The target was the bacterial ATP synthase delta subunit, or possibly one domain of it: MSSNAETTRIAKRYARAGFLWAEENKKLPALEKDIAVFAEILETVPEMAVVLGTPLMSRAEQGGVMAELCKKAKISDVLARIIGIAAENRRLNCMPSIIAALRGMIAEYKGELTIEVVSAAELTAQQTKKISEILKKQFGRAVELRVTQDPELIGGLVIRAGSLMIDGSVRTQLDKLARVLKNSDVVYEQEKTMKEVA

The starting binder was a nanobody of 122 residues: QVQLQESGGGLVQAGGSLRLSCAAAGRTDSIAIVGWFRQAPGKEREFVGTMIWDFGAAYYADSVKGRFIISRDNAKNTVYLQMNSLKPEDTAVYYCAADTLTGRRGSGYDYWGQGTQVTVSS

Co-folded model of the target and the binder:
Amino acid sequence: MSSNAETTRIAKRYARAGFLWAEENKKLPALEKDIAVFAEILETVPEMAVVLGTPLMSRAEQGGVMAELCKKAKISDVLARIIGIAAENRRLNCMPSIIAALRGMIAEYKGELTIEVVSAAELTAQQTKKISEILKKQFGRAVELRVTQDPELIGGLVIRAGSLMIDGSVRTQLDKLARVLKNSDVVYEQEKTMKEVA
Amino acid sequence: QVQLQESGGGLVQAGGSLRLSCAAAGRTDSIAIVGWFRQAPGKEREFVGTMIWDFGAAYYADSVKGRFIISRDNAKNTVYLQMNSLKPEDTAVYYCAADTLTGRRGSGYDYWGQGTQVTVSS
């Protein structure tokens, strides 16, 4: 029986819940900072591994120790809540795995806000800014556009947003811009990750 | 894959209580995280709380902590949002959302409900 597989499964759930909470509340930078602080404590304070894993402390005792740690280290908000919930559910031994999963999710999130744009004609600074503003409204934060030019493009504009969804009103706005570039519609390319989830 | 349907919204007086339901159908065994959100007219969607499906562990936004409780009924594949001590500021369309842990998935939840209106009169 593999406890590592179960620990990883549990850790992904706690991490995903915390990541989604931080993302919706625009606290991902704060969460990342707090993760670094907590990871340093785990690395430099050997007694912490004992506290996280000991069967000899009650949940209340472990929770209390962790609450004081968070207070002293100025770990607040999302991570402090993750630690508290893990303590209540006797999952503090999963905290190193939770931290690793959170780092992975944050790294992936940062990479997925870069949107590739392939254009049949060279985009002006004004056109690039307009595309960025349209996509920013969709995603609620700034997007980095990676623009390349391909004169052989069938459409006027190709948007590659990875796994991100672009809604119909945003598509309409981008289609209007693409008509100016090549008198044709925007081509949208997305990963087919939903099919594999099923 | 997963379909979500909220119910239980309505008009309630300030200080009152209301319980929302989020019924899940389809591949419900794939659900790992359930979230509750709300959106008032003219405002961005606001996180309310989340629950880890398997364990029942819940996180809450500070604005609702101590007043709202997320729970579930595995037999009915239903998540509840118990809203107590309601304030006019809680007036919004409430949404439930589910995430299935898709690995390299980016932002946001995988599936969303249609929403249910909650109106709190002063």
């Amino acid at each position: 029986m593999s406890s590592n597989a179960e620990t990883t499964r549990i850790a992904k759930r706690y991490a995903r819940a915390g990541f989604l909470w931080a993302e919706e509340n625009k606290k991902l930078p704060a969460l990342e900072k707090d993760i670094a602080v907590f990871a340093e404590i785990l690395e430099t304070v050997p007694e912490m591994a004992v506290v996280l894993g000991t069967p000899l402390m009650s949940r209340a005792e472990q929770g209390g120790v962790m609450a004081e740690l968070c207070k002293k280290a100025k770990i607040s908000d999302v991570l402090a809540r993750i630690i508290g919930i893990a303590a209540e559910n006797r999952r503090l031994n999963c905290m190193p795995s939770i931290i690793a999963a959170l780092r992975g999710m944050i790294a992936e999130y940062k990479g997925e806000l870069t949107i590739e744009v392939v254009s049949a004609a060279e985009l002006t600074a004004q056109q690039t800014k307009k595309i960025s503003e349209i996509l920013k409204k969709q995603f609620g934060r700034a997007v980095e556009l990676r623009v390349t030019q391909d004169p052989e493009l069938i459409g006027g504009l190709v948007i590659r947003a990875g796994s991100l969804m672009i809604d119909g009103s945003v598509r309409t706005q981008l289609d209007k811009l693409a008509r100016v570039l090549k008198n044709s519609d925007v081509v949208y390319e997305q990963e087919k990750t939903m099919k594999e989830v099923a | 894959q997963v379909q979500l349907q909220e119910s239980g919204g309505g008009l309630v007086q300030a200080g009152g209580s209301l319980r929302l339901s989020c019924a899940a159908a389809g591949r419900t065994d794939s659900i790992a995280i359930v979230g509750w959100f709300r959106q008032a007219p003219g405002k961005e969607r606001e996180f309310v709380g989340t629950m880890i499906w398997d364990f029942g562990a819940a996180y809450y936004a500070d604005s609702v902590k101590g007043r709202f409780i997320i729970s579930r009924d595995n037999a009915k594949n239903t998540v509840y949002l118990q809203m107590n001590s309601l304030k006019p500021e809680d007036t919004a369309v409430y949404y439930c959302a589910a995430d299935t842990l898709t690995g390299r998935r980016g932002s946001g939840y995988d599936y969303w409900g249609q929403g249910t209106q909650v109106t709190v009169s002063s």

The site lay on target helices, chiefly the stretch from K12 to N25, with R81, I82, I85, N89, R91, M105, E108 and Y109 nearby. Numbering is sequential along each chain and follows no antibody scheme. All structures and changes in binding were computed, and none was measured. Each variant was built from and compared with the best design so far, termed the reference.

## Variant 1: D99→W

D99→W appeared to impair predicted binding severely. In the reference, this CDR3 aspartate lay against target R16 and L20 and formed a salt bridge with R16. The variant could not be docked reliably, perhaps because a bulky, neutral indole neither fitted the space nor balanced the arginine's charge.

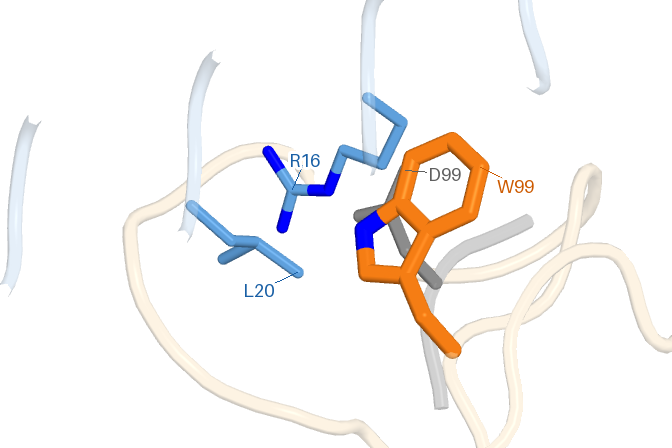
D99→W beside target R16 and L20, with the old side chain gray, the new one orange and target residues blue. Only one of the repeated predictions is pictured each time, with dashes for its possible hydrogen bonds; the text goes by what most predictions agree on, which may be fewer bonds.

## Variant 2: R105→T

With R105→T, the predicted interaction was about as favorable as that of the reference. The CDR3 arginine had only grazed target R16, E108 and E112, and threonine grazed E108 alone. Its long, charged side chain thus seemed dispensable, but the reference was kept.

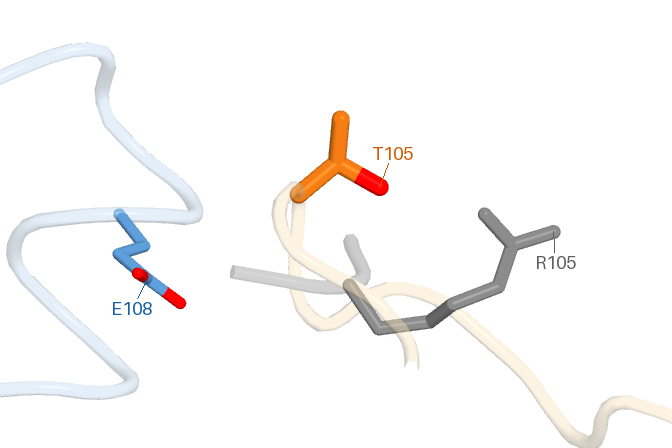
R105→T near target E108, with the old binder superimposed on the new pose.

## Variant 3: Y109→L

Y109→L lowered the predicted affinity. The binder's CDR3 tyrosine had rested on target L20, whereas leucine made no consistent target contact and the nanobody adopted a different pose. Hydrophobicity alone was apparently insufficient, and the ring's reach or flat face may have mattered.

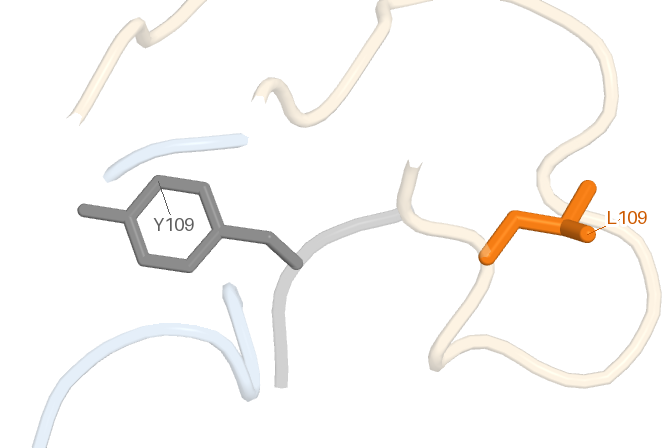
Y109→L, with the old binder superimposed on the new pose and no target residue close enough to draw.

## Variant 4: I52→S

The predicted affinity with I52→S trailed that of the reference by a wide margin. This CDR2 isoleucine had nestled against target R13, Y14 and A17. No dependable pose emerged with serine, which was probably too small and polar to cover that patch.

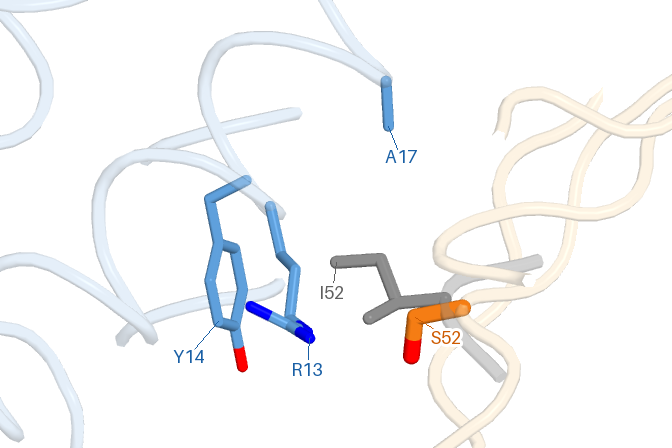
I52→S with target R13, Y14 and A17, the variant overlaid on the earlier pose.

## Variant 5: G108→W

In this binder, G108→W greatly reduced modelled binding. The CDR3 glycine had hydrogen-bonded through its backbone to target R16 and E23. So close an approach presumably left little room for a side chain, and the variant's placement was uncertain.

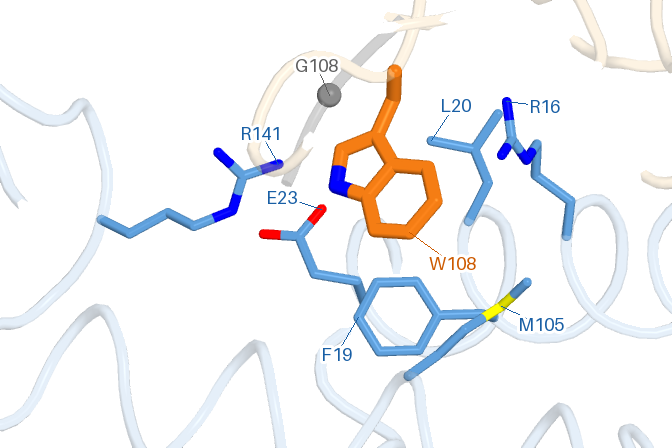
G108→W among target R16, F19, L20, E23, M105 and R141.

## Variant 6: D54→G

D54→G appeared to weaken predicted binding sharply. The CDR2 aspartate had formed salt bridges with target R9 and R13. Glycine offered no charge to either, which may explain why no convincing complex was obtained.

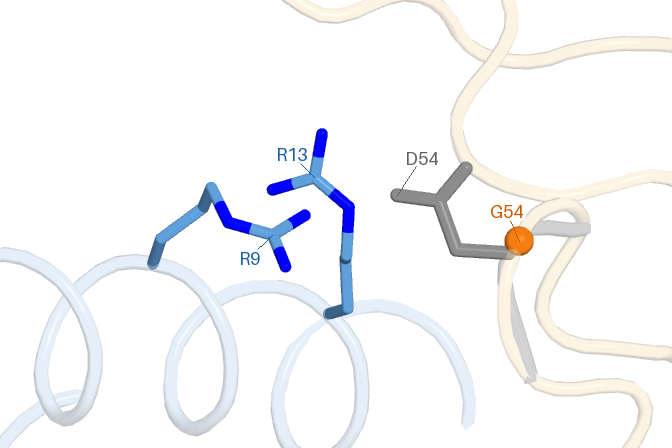
D54→G with target R9 and R13, the variant overlaid on the earlier pose.

## Variant 7: R105→Q

The predicted interaction with R105→Q was far less favorable than that of the reference, and no reliable pose was found. The binder's arginine had been marginal to target R16, E108 and E112, and threonine, also neutral, had been tolerated. The contacts did not explain this result.

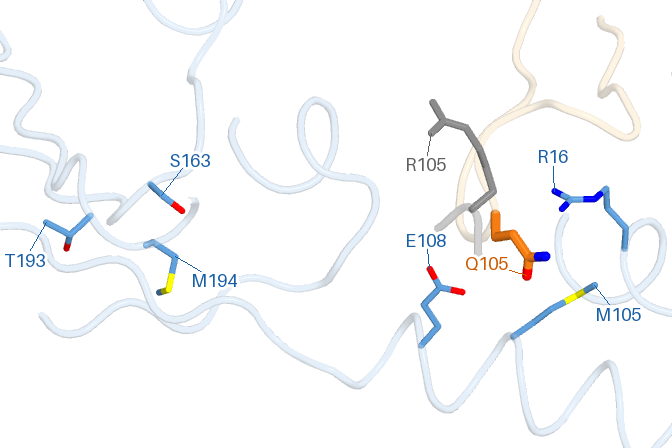
R105→Q with target R16, M105, E108, S163, T193 and M194.

## Variant 8: G106→V

G106→V raised the predicted affinity. The CDR3 glycine had made backbone hydrogen bonds to target R16 and E112. Valine kept the bond to R16 and added side-chain contacts with target F19, E108 and Y109. The new, largely nonpolar packing plausibly outweighed the loss of the E112 bond and of binder S107's packing against target E23. This variant became the reference, and V106 was carried forward.

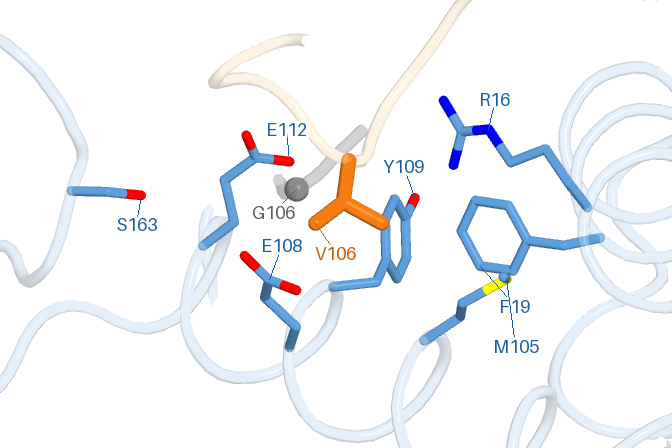
G106→V among target R16, F19, M105, E108, Y109, E112 and S163.

## Variant 9: D54→T

The computed affinity with D54→T fell far below that of the new reference. Threonine could donate and accept hydrogen bonds but could not reproduce the salt bridges to target R9 and R13. As with glycine, the binding mode was left unresolved.

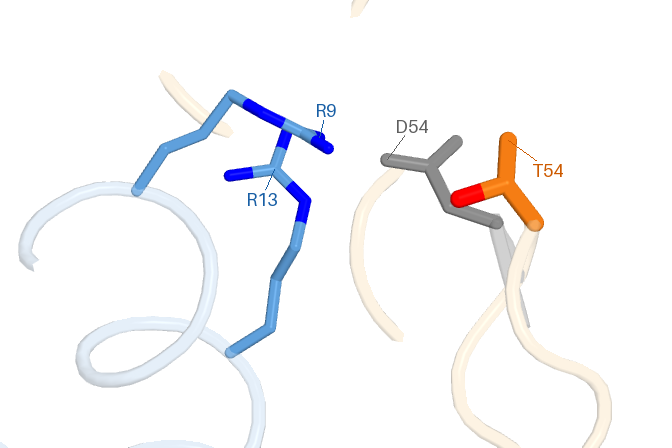
D54→T with target R9 and R13, the variant overlaid on the earlier pose.

## Variant 10: G108→E

In this binder, G108→E markedly reduced predicted binding and yielded no trustworthy pose. Glutamate might have been repelled by target E23, but neutral tryptophan had also fared badly. The simpler inference was that either side chain hindered the backbone's approach to target R16 and E23.

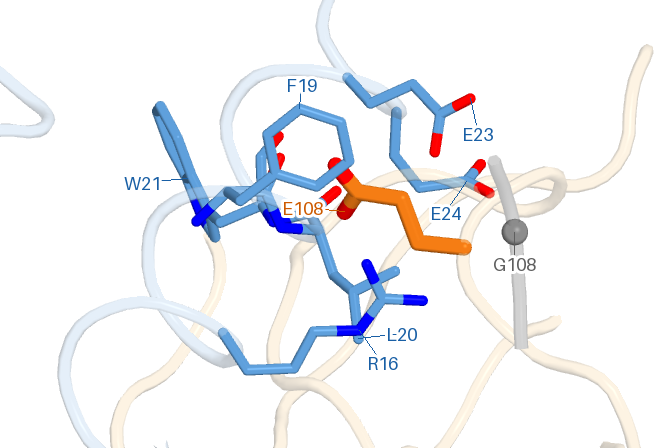
G108→E with target R16, F19, L20, W21, E23 and E24, the variant overlaid on the earlier pose.

## Variant 11: D54→A

D54→A appeared to impair modelled binding heavily, again without a credible pose. Alanine lacked the carboxylate that had paired with target R9 and R13. Because it is less flexible than glycine, the result pointed to lost charge, rather than a loosened loop, as the common cause.

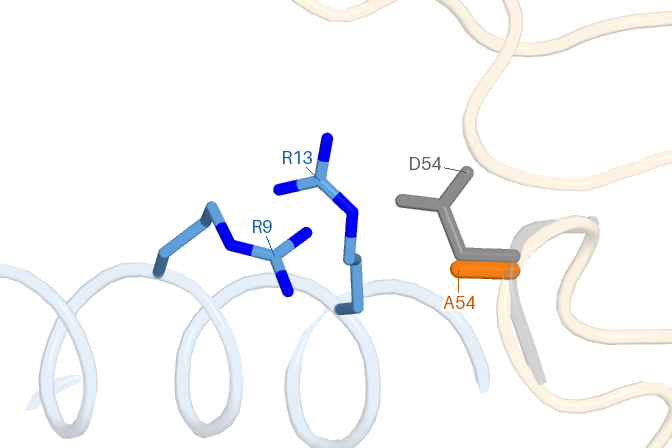
D54→A with target R9 and R13, the variant overlaid on the earlier pose.

## Variant 12: A57→Q

With A57→Q, the predicted interaction was comparable to that of the reference. The CDR2 alanine had scarcely reached target I85 and N89, while glutamine lay against both and hydrogen-bonded to N89. Binder F55 and V106 also gained contacts with target R91 and E112, respectively. However, target R81 lost a backbone hydrogen bond from binder Y60 and a salt bridge with binder D62. These changes may have cancelled, and the replacement was not retained.

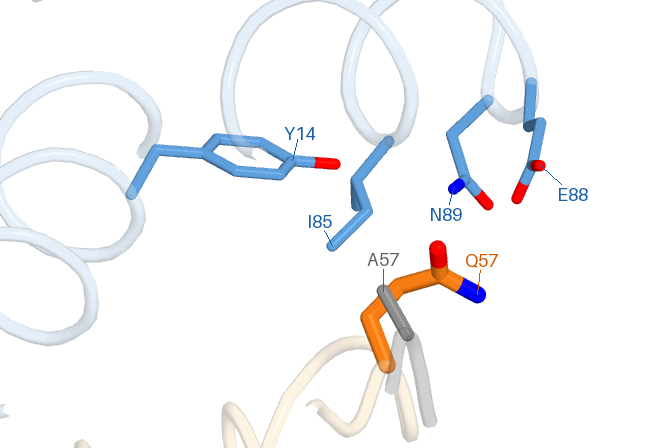
A57→Q near target Y14, I85, E88 and N89.

## Variant 13: Y59→S

Y59→S left the predicted affinity essentially unchanged. The CDR2 tyrosine had spanned target W21, R81 and I85, of which serine reached only W21. Binder I33 gained a contact with target L20, possibly in compensation. The ring seemed less important than its contacts suggested, although the reference retained it.

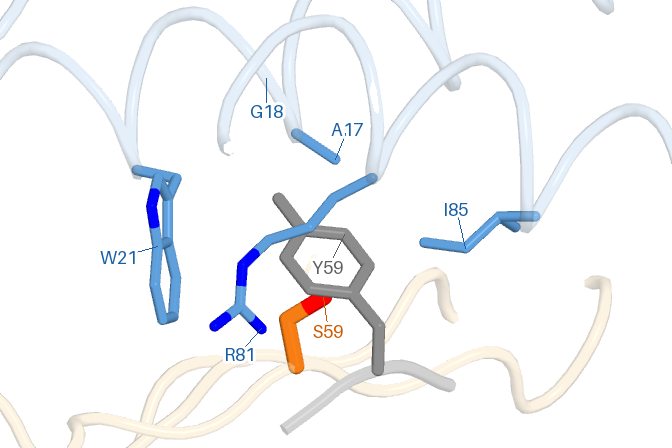
Y59→S with target A17, G18, W21, R81 and I85.

## Variant 14: D99→E

The predicted affinity with D99→E was much lower than that of the reference. Glutamate preserved the salt bridge to target R16 but no longer touched L20. Elsewhere in CDR3, L101 lost its packing against target R16, G108 its backbone bond to R16, and V106 its contact with target Y109. New contacts from binder I33 to target L20 and binder V106 to target M105 did not compensate. The extra methylene probably disturbed the loop, suggesting, as tryptophan had, that this position required a compact residue.

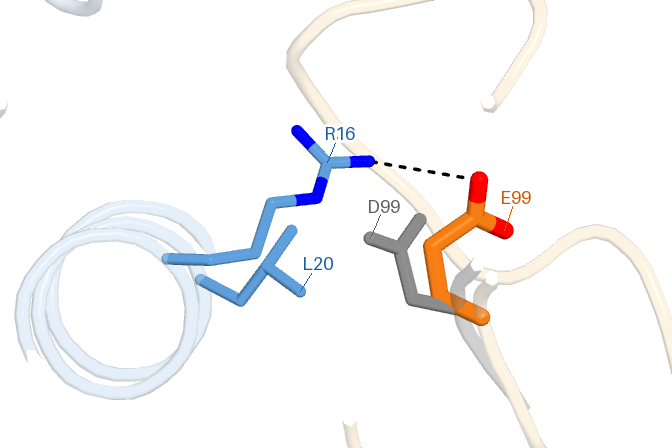
D99→E beside target R16 and L20.

## Variant 15: D54→S

In this binder, D54→S strongly reduced computed binding, and the nanobody could not be placed with confidence. Serine was small and polar, like aspartate, but its neutral hydroxyl seemed a poor substitute for ion pairing with target R9 and R13.

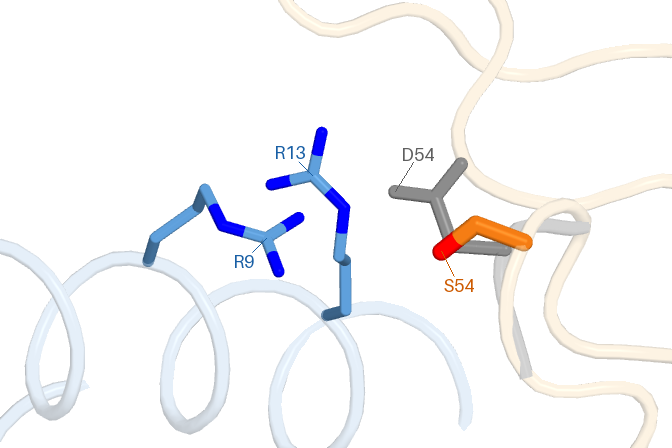
D54→S with target R9 and R13, the variant overlaid on the earlier pose.

## Variant 16: D54→Y

D54→Y appeared to impair predicted binding substantially and gave no well-defined pose. An aromatic ring can stack on arginine, but tyrosine apparently could not replace the salt bridges to target R9 and R13. Large or small, the neutral residues tested here all implied a need for negative charge.

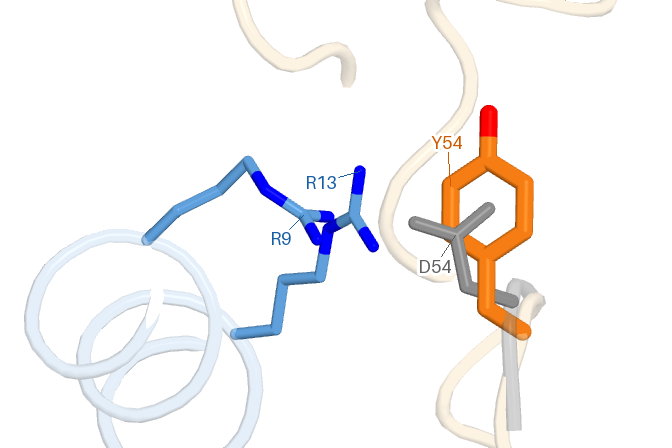
D54→Y beside target R9 and R13.

## Variant 17: F55→K

With F55→K, the predicted interaction was more favorable than that of the reference. The CDR2 phenylalanine had lain against target I10, R13 and Y14. Lysine gave up these contacts and sat near the like charge of target R91. Binder L101 gained a contact with target K12, while binder Y60 lost its backbone bond to target R81. These contacts did not readily explain the improvement. The variant became the reference.

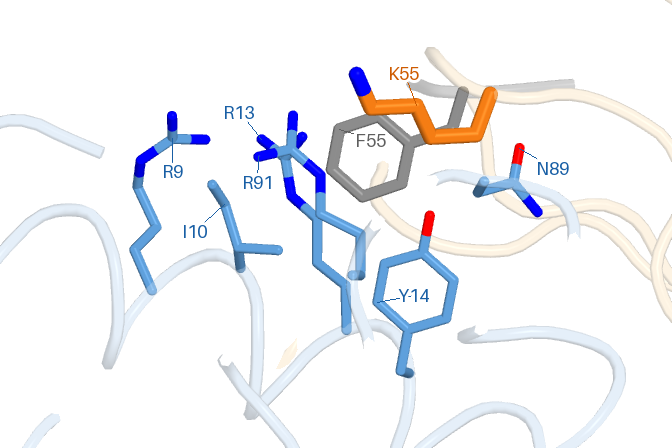
F55→K among target R9, I10, R13, Y14, N89 and R91.

## Final design and requirements of the site

The best design combined G106→V and F55→K: QVQLQESGGGLVQAGGSLRLSCAAAGRTDSIAIVGWFRQAPGKEREFVGTMIWDKGAAYYADSVKGRFIISRDNAKNTVYLQMNSLKPEDTAVYYCAADTLTGRRVSGYDYWGQGTQVTVSS

Its predicted binding was far better than that of the starting nanobody, although confidence in the modelled interface was only moderate.

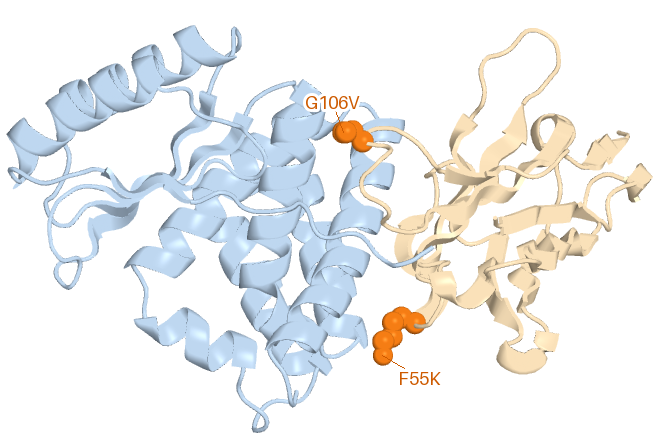
The final complex, with the target pale blue, the binder pale orange and side chains differing from the start as orange spheres.

The predictions favored a binder anchored on target R13 and R16, with aspartate at binder position 54 to pair with R13 and at position 99 to pair with R16. They also favored a hydrophobic isoleucine at binder position 52 against target Y14 and A17, and an aromatic tyrosine at 109 against target L20. In CDR3, glycine at 108 allowed backbone bonds to target R16 and E23, while valine at 106 covered target F19 and Y109. Lysine was preferred to phenylalanine at binder position 55, for unclear reasons, and positions 57 and 59 each tolerated the one replacement tested. Framework F37, R45 and F47 contacted target E24, and F47 also W21, but their importance was untested.

The predictions argued against neutralizing binder position 54, enlarging 99 even with its charge preserved, adding a large side chain at 108, shrinking 52 to serine or removing the ring at 109. Binder position 105 warranted caution, since it accepted threonine but not glutamine.